The target is a DUF2283 domain-containing protein from a Chloroflexota bacterium.

Target sequence: MMLIEYDPEADALYIRLTKDESGHGEVSHTRELDEQRRVDIGEADEVIGVEILWASQGFTLAGLPQRREIGEALNSLGTFASVS

Starting nanobody, numbered sequentially along the chain: QVQLQESGGGLVQAGGSLRLSCAASGRTSRINMMGWFRQAPGKEREFVAAIIPISDKTYDADSVKGRFAISRDNAKNTVYLQMNSLKPEDTAVYYCAASRVITVDMSPEYFDYWGQGTQVTVSS

Modelled complex:
């Protein structure tokens, strides 16, 4: 199940990509895709989540894991711009 | 911390209506979902309805679709549950709940904050 959290004070969006919220899996390392987008990776090389900085200013989904599912989930928020 | 206070419960005859209110106070800026659950005696707490504050998108359980409506007053950090065409099966304690996350899995475990509950009793 994908969980989405937005912090309006930081303008930061976090998208947890686990399908069954069973784990608060520990982040082993973080891969920076660019200055705006970071991907958290677990010890088993699984994707834990995606952090988007300055989310209200728009961002792209290009190169993100589970891109389609993320796009569908973001549509439920109704406020974030995304560029495929 | 976030505090949730329900009001509007009571006794009503079948076919009647009630409107529940839930006022949120405290550090409400990180609330990304608010909603209602209910629990009848001997049953598990079940999802009723939810709303996403930043988009006003709503979700309803199938058992109440078309009869209950959730809405929000942005200026007051308050959500409402309008309950119409009430049935005896709707008798339960109704709980306001809030979450820092948005999810389509409306399990109680994803909700961080809970009110004390308000009793709704529907007589036949």
């Amino acid at each position: 199940m994908m969980l989405i959290e937005y912090d309006p004070e930081a303008d930061a969006l976090y998208i947890r990509l686990t399908k069954d919220e069973s784990g608060h899996g520990e982040v082993s390392h973080t891969r920076e895709l660019d200055e705006q987008r970071r991907v958290d990776i677990g010890e088993a090389d699984e994707v834990i989540g995606v952090e988007i900085l300055w989310a209200s200013q728009g961002f792209t989904l290009a190169g993100l894991p589970q891109r389609r599912e993320i796009g569908e989930a973001l549509n439920s928020l109704g406020t974030f711009a995304s560029v495929s | 911390q976030v505090q949730l206070q329900e009001s509007g419960g009571g006794l009503v005859q079948a076919g009647g209506s009630l409107r529940l209110s839930c006022a949120a106070s405290g550090r409400t800026s990180r609330i990304n979902m608010m909603g209602w659950f209910r629990q009848a005696p001997g049953k598990e707490r079940e999802f009723v309805a939810a709303i996403i504050p930043i988009s006003d998108k709503t979700y309803d359980a199938d058992s109440v679709k078309g009869r209950f409506a959730i809405s929000r007053d942005n200026a007051k950090n308050t959500v409402y549950l309008q309950m119409n065409s009430l049935k005896p099966e709707d008798t339960a304690v109704y709980y306001c709940a809030a979450s820092r996350v948005i999810t389509v899995d409306m399990s109680p475990e994803y909700f961080d904050y809970w009110g004390q509950g308000t009793q709704v009793t529907v007589s036949s």

Every structure and binding outcome described here is computed rather than measured.

## Round 1: CDR3 positions 101, 102 and 110

What does Val101Phe/Ile102Phe/Tyr110Arg do to the starting nanobody?

Prediction: The calculation shows no clear preference. Phe101 adds target Glu5 to its Leu3 contact, and Phe102 extends its packing beyond target Leu77 to Ile4, Tyr6 and Phe80. Position 110 trades a hydrogen bond with target Glu21 for a salt bridge with Asp20. Gains and losses may cancel, and the starting design remains the parent sequence.

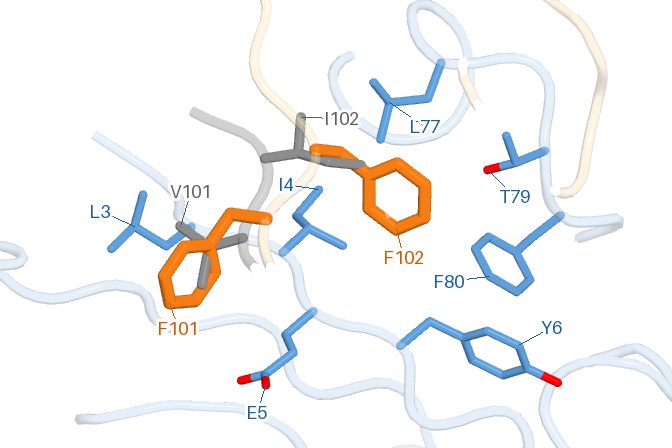
Ile102Phe and Val101Phe near target Leu3, Ile4, Tyr6 and Leu77, with old side chains gray, new ones orange and target residues blue. Only one of the repeated predictions is pictured each time, with dashes for its possible hydrogen bonds; only those that persist from model to model count as bonds in the text.

## Round 2: Position 102

How does Ile102Phe fare alone?

Prediction: It is expected to enhance affinity greatly. Position 102 keeps its backbone hydrogen bond with target Ile4, while the ring packs against Ile4 and Ser76 as well as Leu77. A larger hydrophobic side chain probably fills this space better. Nearby, binder Lys57 and Thr103 gain hydrogen bonds to the backbones of target Asn75 and Met2, respectively. This becomes the parent sequence.

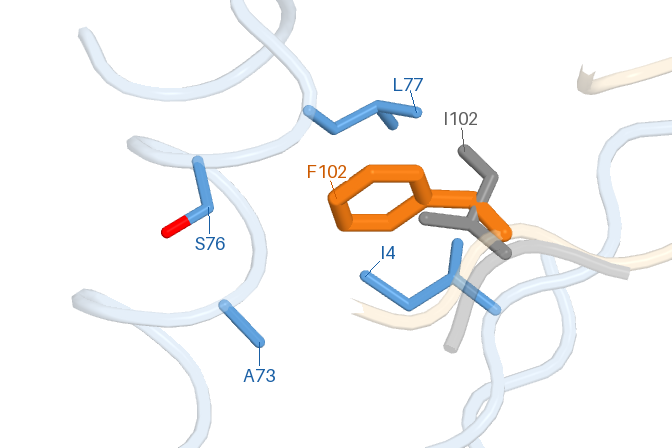
Ile102Phe with target Ile4, Ser76 and Leu77.

## Round 3: Position 57

What follows from shortening a CDR2 side chain with Lys57Thr?

Prediction: The variant underperforms in silico and is set aside. Lysine donates a hydrogen bond to the backbone of target Asn75, whereas threonine only grazes Ser76, Leu77 and Gly78. In this setting, it seems too short to replace that bond.

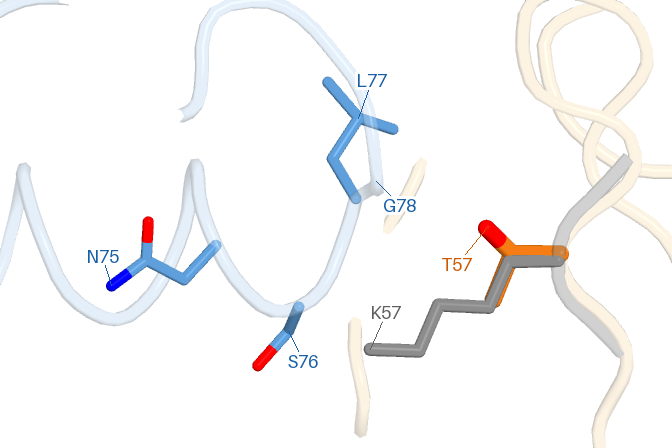
Lys57Thr with target Asn75, Ser76, Leu77 and Gly78.

## Round 4: Position 110

What is the effect of Tyr110Val in CDR3?

Prediction: It is disfavored by the calculation. The parent's tyrosine rests on target Met1 and Leu3, while the smaller valine makes no lasting contact. Binder Val101 regains a contact with Leu3, apparently too little to compensate. Tyr110 stays.

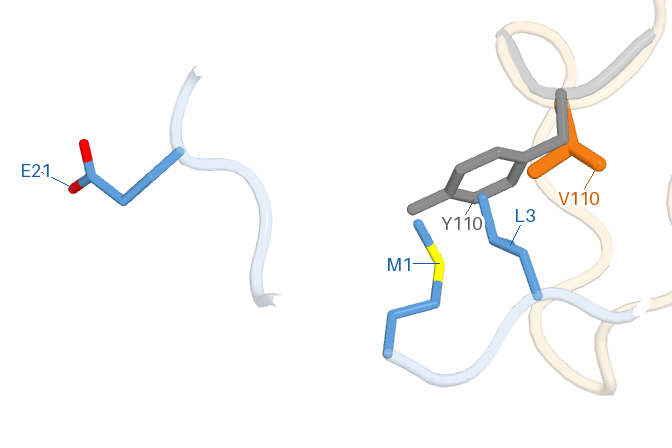
Tyr110Val with target Met1, Leu3 and Glu21.

## Round 5: Position 59

What happens when Tyr59Phe removes a hydroxyl from CDR2?

Prediction: The change is predicted to impair binding severely and is dropped. The tyrosine's hydrogen bond to the backbone of target Ser76 disappears, leaving a ring that only brushes that residue. Binder Thr103 also loses its bond to target Met2, so the cost may extend into CDR3.

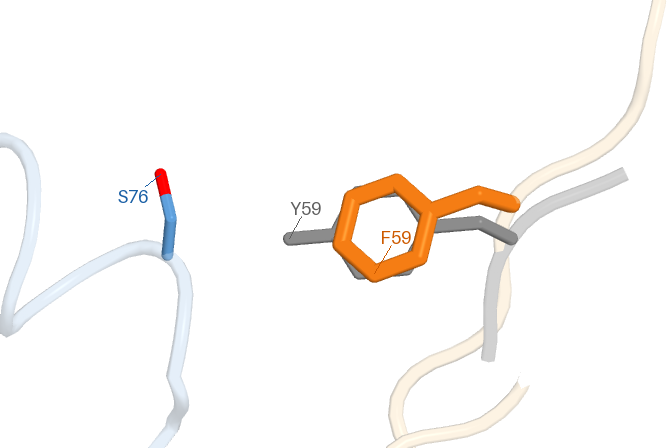
Tyr59Phe beside target Ser76.

## Round 6: Positions 54, 102 and 104

How does Ile54Leu/Phe102Leu/Val104Ser compare with the parent sequence?

Prediction: It underperforms by a wide margin in silico. Leu54, in CDR2, keeps target Tyr6 and Phe80 but loses Thr79. Leu102 retains Ile4 but gives up Ser76 and Leu77, and position 104 stays marginal. The hydrogen bonds from binder Lys57 and Thr103 also vanish. Thinner packing is a plausible cause, though no single change can be blamed. None is kept.

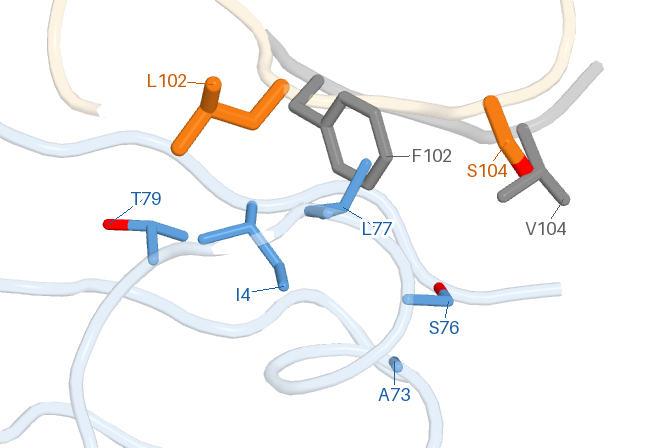
Phe102Leu and Val104Ser with target Ile4, Ser76, Leu77 and Thr79.

## Round 7: Position 105

What comes of neutralizing a CDR3 charge with Asp105Asn?

Prediction: Affinity is expected to fall sharply, so Asp105 stays. Aspartate sits against target Met1, while the similarly sized asparagine finds no stable partner. The negative charge may be attracted to the free amino group at the start of the modelled target chain, although only packing is seen.

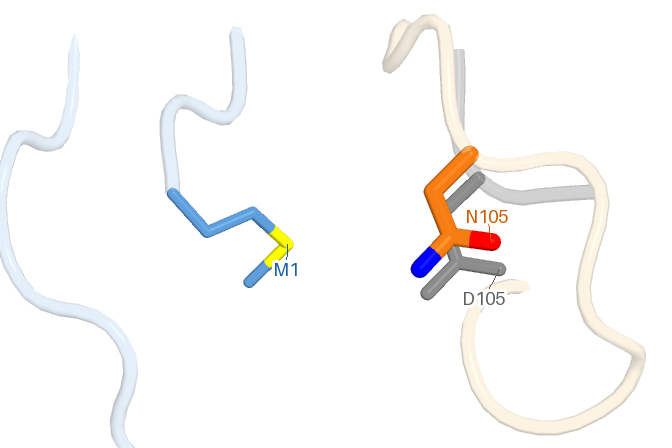
Asp105Asn beside target Met1.

## Round 8: Positions 54, 102 and 104 again

What about Ile54Arg/Phe102Met/Val104Thr?

Prediction: This combination is predicted to improve binding. Arg54 preserves packing against target Tyr6, Thr79 and Phe80 and adds a hydrogen bond to Thr79, as suits a long side chain with a polar tip. Flexible Met102 holds on to Ile4 and Leu77 and exchanges Ser76 for Thr79. Thr104 remains peripheral, and binder Lys57 moves from target Asn75 onto Leu77. The credit cannot be divided, and all three changes enter the parent sequence.

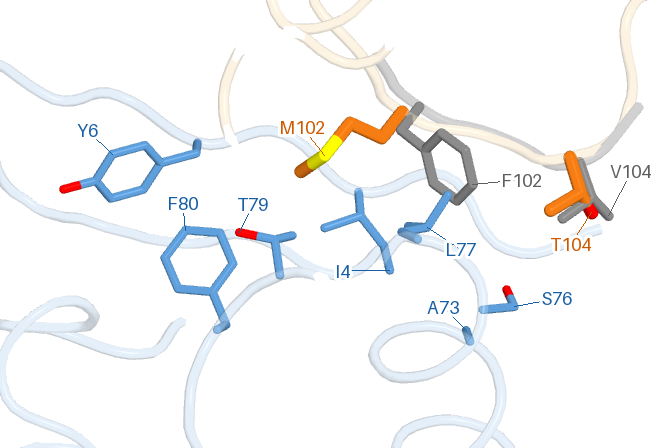
Phe102Met and Val104Thr with target Ile4, Ser76, Leu77 and Thr79.

## Round 9: Positions 32, 57 and 59

How does the interface respond to the small polar residues of Asn32Ser/Lys57Asn/Tyr59Asn?

Prediction: The calculation strongly disfavors them. In CDR1, Ser32 loses asparagine's hydrogen bond to the backbone of target Tyr6, and binder Arg54 slips off Tyr6 too. Asn57 gains a bond to the backbone of target Ser76, but Asn59 loses that same link. The weaker hold on Tyr6 may be the main cost. The parent sequence stands.

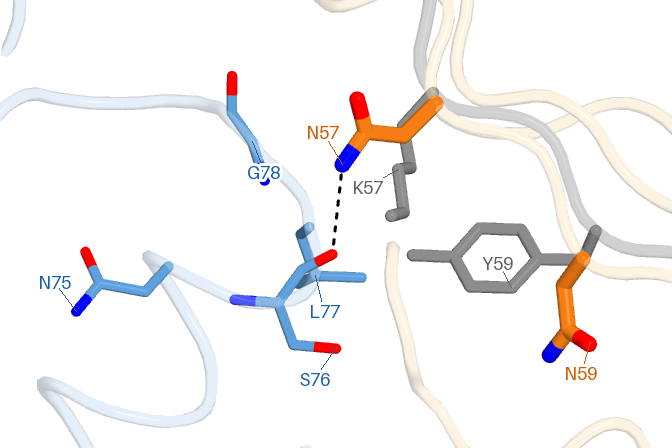
Lys57Asn and Tyr59Asn with target Ser76, Leu77 and Gly78.

## Round 10: Positions 32, 52 and 110

What results from changing all three loops with Asn32Asp/Ile52Arg/Tyr110His?

Prediction: The variant falls far behind in silico and is discarded. It has no reliably placed complex, so its contacts cannot be read. In the parent, Asn32 bonds to target Tyr6, Ile52 lies against Leu77, and Tyr110 meets Leu3 and Glu21. Aspartate lacks asparagine's side-chain donor and arginine brings charge to a hydrophobic contact, but these explanations are tentative.

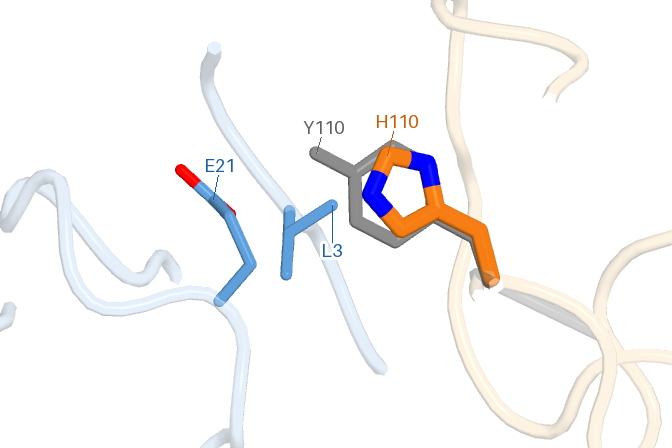
Tyr110His, laid onto the parent's pose, with target Leu3 and Glu21.

## Round 11: Position 110 again

What does the larger ring of Tyr110Trp do?

Prediction: Expected affinity is essentially unchanged. Tryptophan keeps the contact with target Leu3 and touches Met1 in place of Glu21. The extra surface seems to offer no net benefit, and tyrosine is retained.

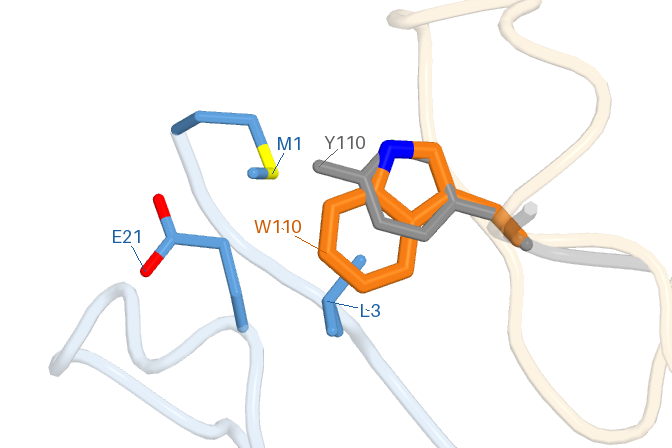
Tyr110Trp with target Met1, Leu3 and Glu21.

## Round 12: Position 59 again

How does Tyr59Phe fare in the current parent sequence?

Prediction: This time it outperforms the parent in silico and is carried forward. The hydrogen bond to target Ser76 is lost again, and the ring only skims Ser76 and Leu77, so its contacts do not explain the gain. Unlike in round 5, binder Thr103 keeps its bond to target Met2. The reversal suggests that the changes from round 8 alter what suits position 59.

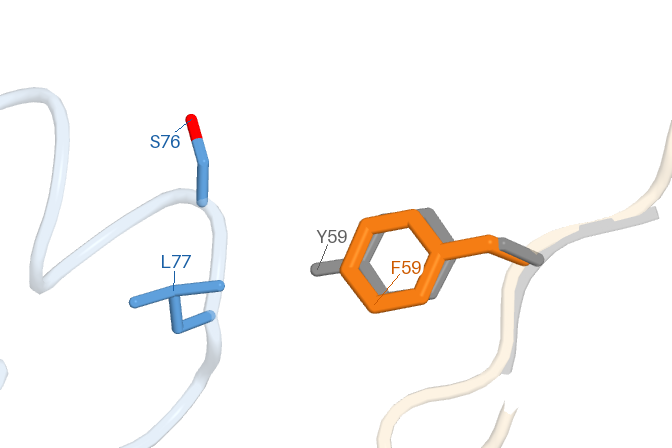
Tyr59Phe with target Ser76 and Leu77.

## Round 13: Positions 52, 54 and 110

Where does Ile52Leu/Arg54Lys/Tyr110Gln leave the design?

Prediction: It is expected to reduce affinity substantially and is not adopted. Leu52 still meets target Leu77, but Lys54 loses both packing and hydrogen bonding with Thr79. Gln110 keeps target Met1 while losing Leu3, and binder Thr103 releases Met2. Losses on both sides of the interface probably add up.

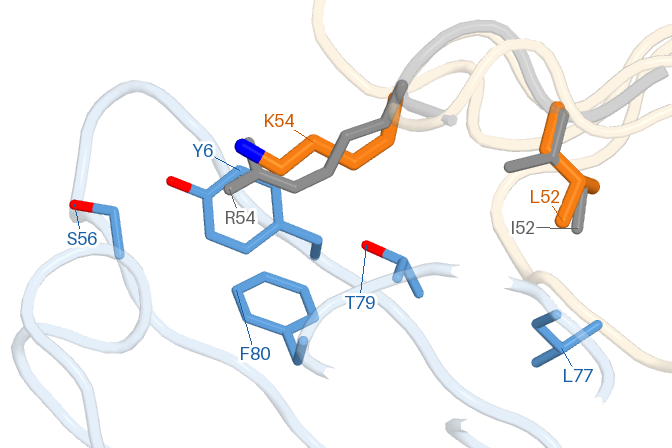
Arg54Lys and Ile52Leu with target Tyr6, Leu77, Thr79 and Phe80.

## Round 14: Positions 32, 57 and 59 again

What is the effect of Asn32Ile/Lys57Thr/Phe59Asp?

Prediction: The set is heavily disfavored by the calculation, which finds no dependable binding arrangement. Isoleucine cannot reproduce Asn32's side-chain bond to target Tyr6, and Asp59 would put a charge near Leu77, the residue that binder Lys57 rests on. Either could contribute, but the cause is uncertain. The parent sequence is kept.

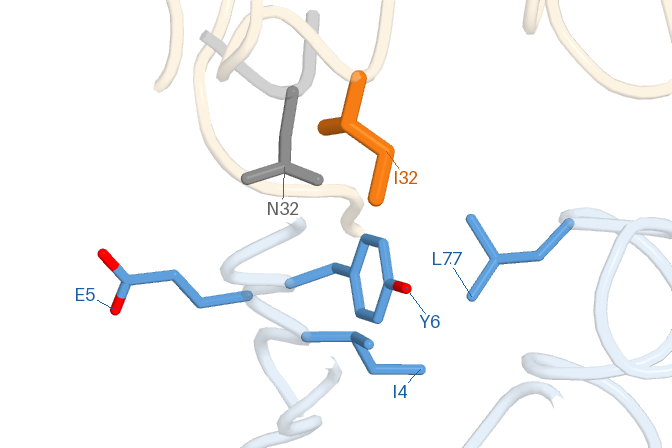
Asn32Ile with target Ile4, Glu5 and Tyr6.

## Round 15: Position 32

What happens with Asn32Leu alone?

Prediction: It is predicted to impair binding, so Asn32 stays. Leucine packs against target Glu5 and Tyr6 but cannot hydrogen bond to the Tyr6 backbone. Binder Arg30 also loses a salt bridge with target Glu5, and binder Ser55 loses contact with Thr79. This single change suggests that the amide matters more than nonpolar bulk here.

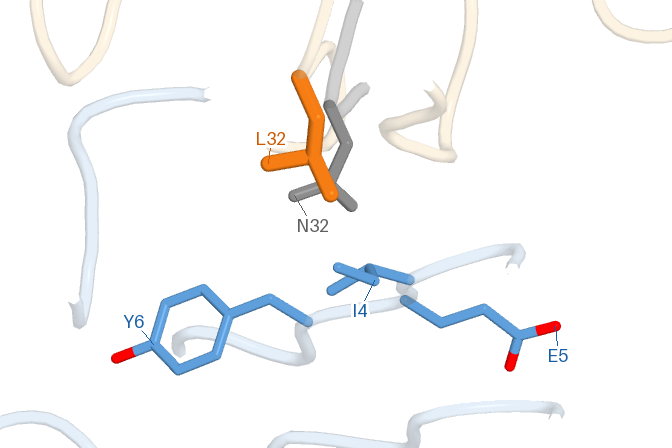
Asn32Leu with target Ile4, Glu5 and Tyr6.

## Round 16: Position 101

How does a polar residue, Val101Asn, fare in CDR3?

Prediction: It performs on a par with the parent in silico. Asparagine lies against target Leu3 just as valine does, suggesting that this contact does not demand a hydrophobic side chain. Valine is retained.

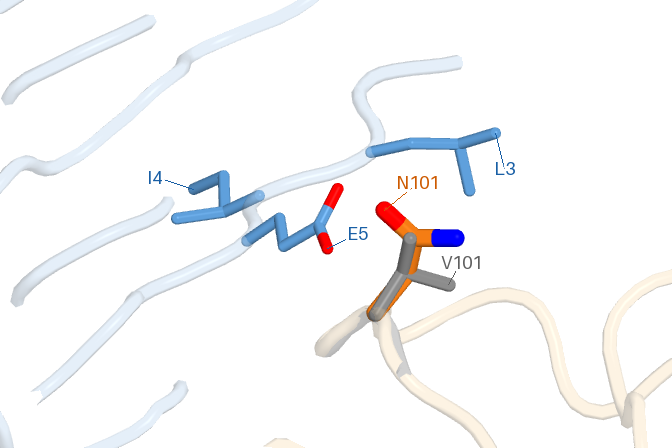
Val101Asn with target Leu3, Ile4 and Glu5.

## Round 17: Positions 54, 100 and 101

What does Arg54Lys/Arg100Pro/Val101Ile do?

Prediction: Binding is predicted to suffer greatly, and the variant is dropped. Lys54 again loses target Thr79. Position 100 only grazes target Ile4 and Glu5 before and after, and Ile101 maintains the Leu3 contact. The repeated loss of Thr79 points toward position 54, though proline could also constrain CDR3 unfavorably.

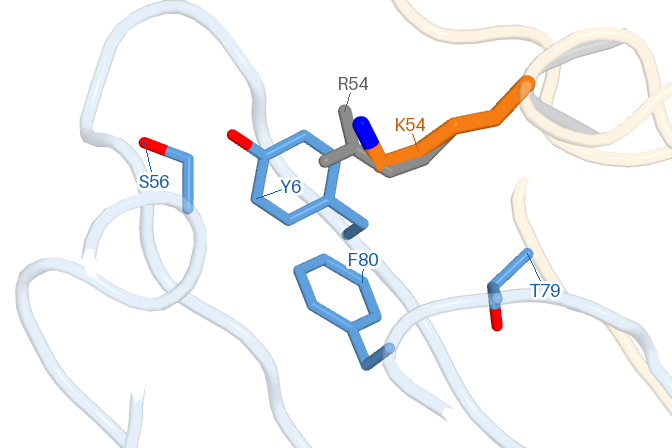
Arg54Lys with target Tyr6, Thr79 and Phe80.

## Round 18: Position 102 again

What follows from swapping one hydrophobic residue for another with Met102Leu?

Prediction: The calculation disfavors it strongly and cannot place the nanobody with confidence. Methionine spans target Ile4, Leu77 and Thr79. The shorter, branched leucine may be unable to bridge them, consistent with its loss of Leu77 in round 6. Met102 stays.

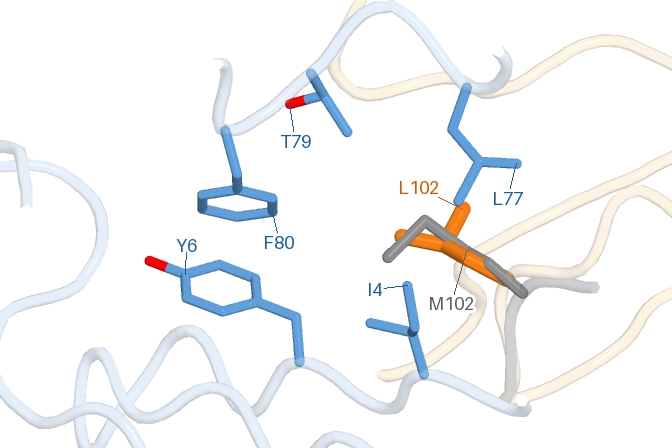
Met102Leu with target Ile4, Leu77 and Thr79.

## Round 19: Positions 53, 57 and 110

How does Pro53Val/Lys57Thr/Tyr110Val compare with the parent sequence?

Prediction: It is expected to enhance affinity and is carried forward. Thr57 keeps the packing on target Leu77 and adds a hydrogen bond to its backbone, while binder Ser29 gains one to target Glu9. Val110 loses target Met1 and only brushes Leu3. Position 53 has no persistent contact either way, though removing proline may let CDR2 settle differently. Lys57Thr and Tyr110Val each underperformed in an earlier parent, so context appears to matter, and no one change can claim the gain.

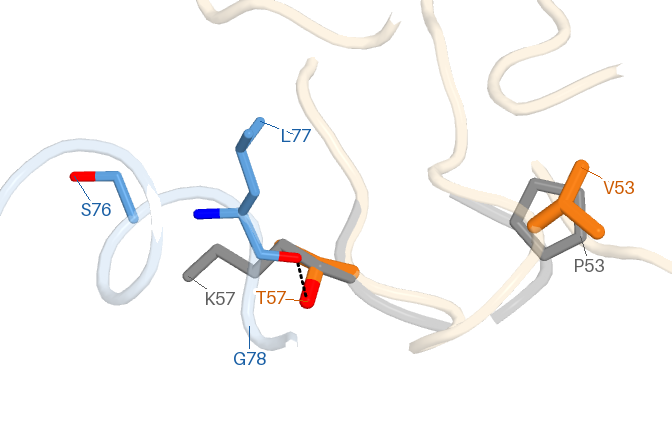
Lys57Thr and Pro53Val with target Ser76, Leu77 and Gly78.

## The final design

The best design overall carries Pro53Val/Ile54Arg/Lys57Thr/Tyr59Phe/Ile102Met/Val104Thr/Tyr110Val. It far outperforms the starting nanobody in silico, with a confidently predicted interface.

Final sequence: QVQLQESGGGLVQAGGSLRLSCAASGRTSRINMMGWFRQAPGKEREFVAAIIVRSDTTFDADSVKGRFAISRDNAKNTVYLQMNSLKPEDTAVYYCAASRVMTTDMSPEVFDYWGQGTQVTVSS

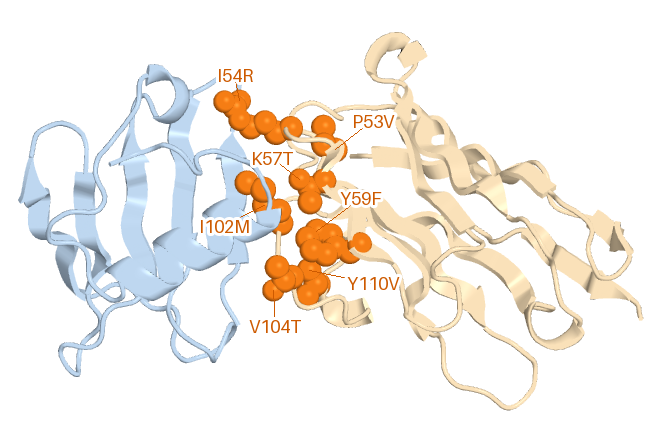
The whole final complex, with the target pale blue, the binder pale orange and side chains that differ from the start as orange spheres.

## What this target wants from a binder

The predictions favor a binder that grips both the target's first strand and the stretch from Leu77 to Phe80. Binder position 102 links them, bonding to the Ile4 backbone and packing best with methionine or phenylalanine. Along the strand and its flanking loops, the favored design uses Asp105 against target Met1, Thr103 to bond to Met2, Asn32 to bond to Tyr6, and Arg100 and Arg30 to pair with Glu5 and Asp7.

On the other side, binder Ile52 and Phe59 give target Leu77 hydrophobic cover, while Ser55 and Thr57 bond to its backbone. Position 54 appears to want a side chain that reaches target Thr79 as well as Tyr6 and Phe80, as arginine does.

The calculations argue against leucine at binder position 102, asparagine at 105 and replacing Asn32. Lysine at 54 and new charges at 52 or 59 are also suspect, though they appear only in combinations. Position 101 tolerates a polar residue, while the preferences at 57, 59 and 110 depend on the rest of the sequence and need rechecking whenever it changes.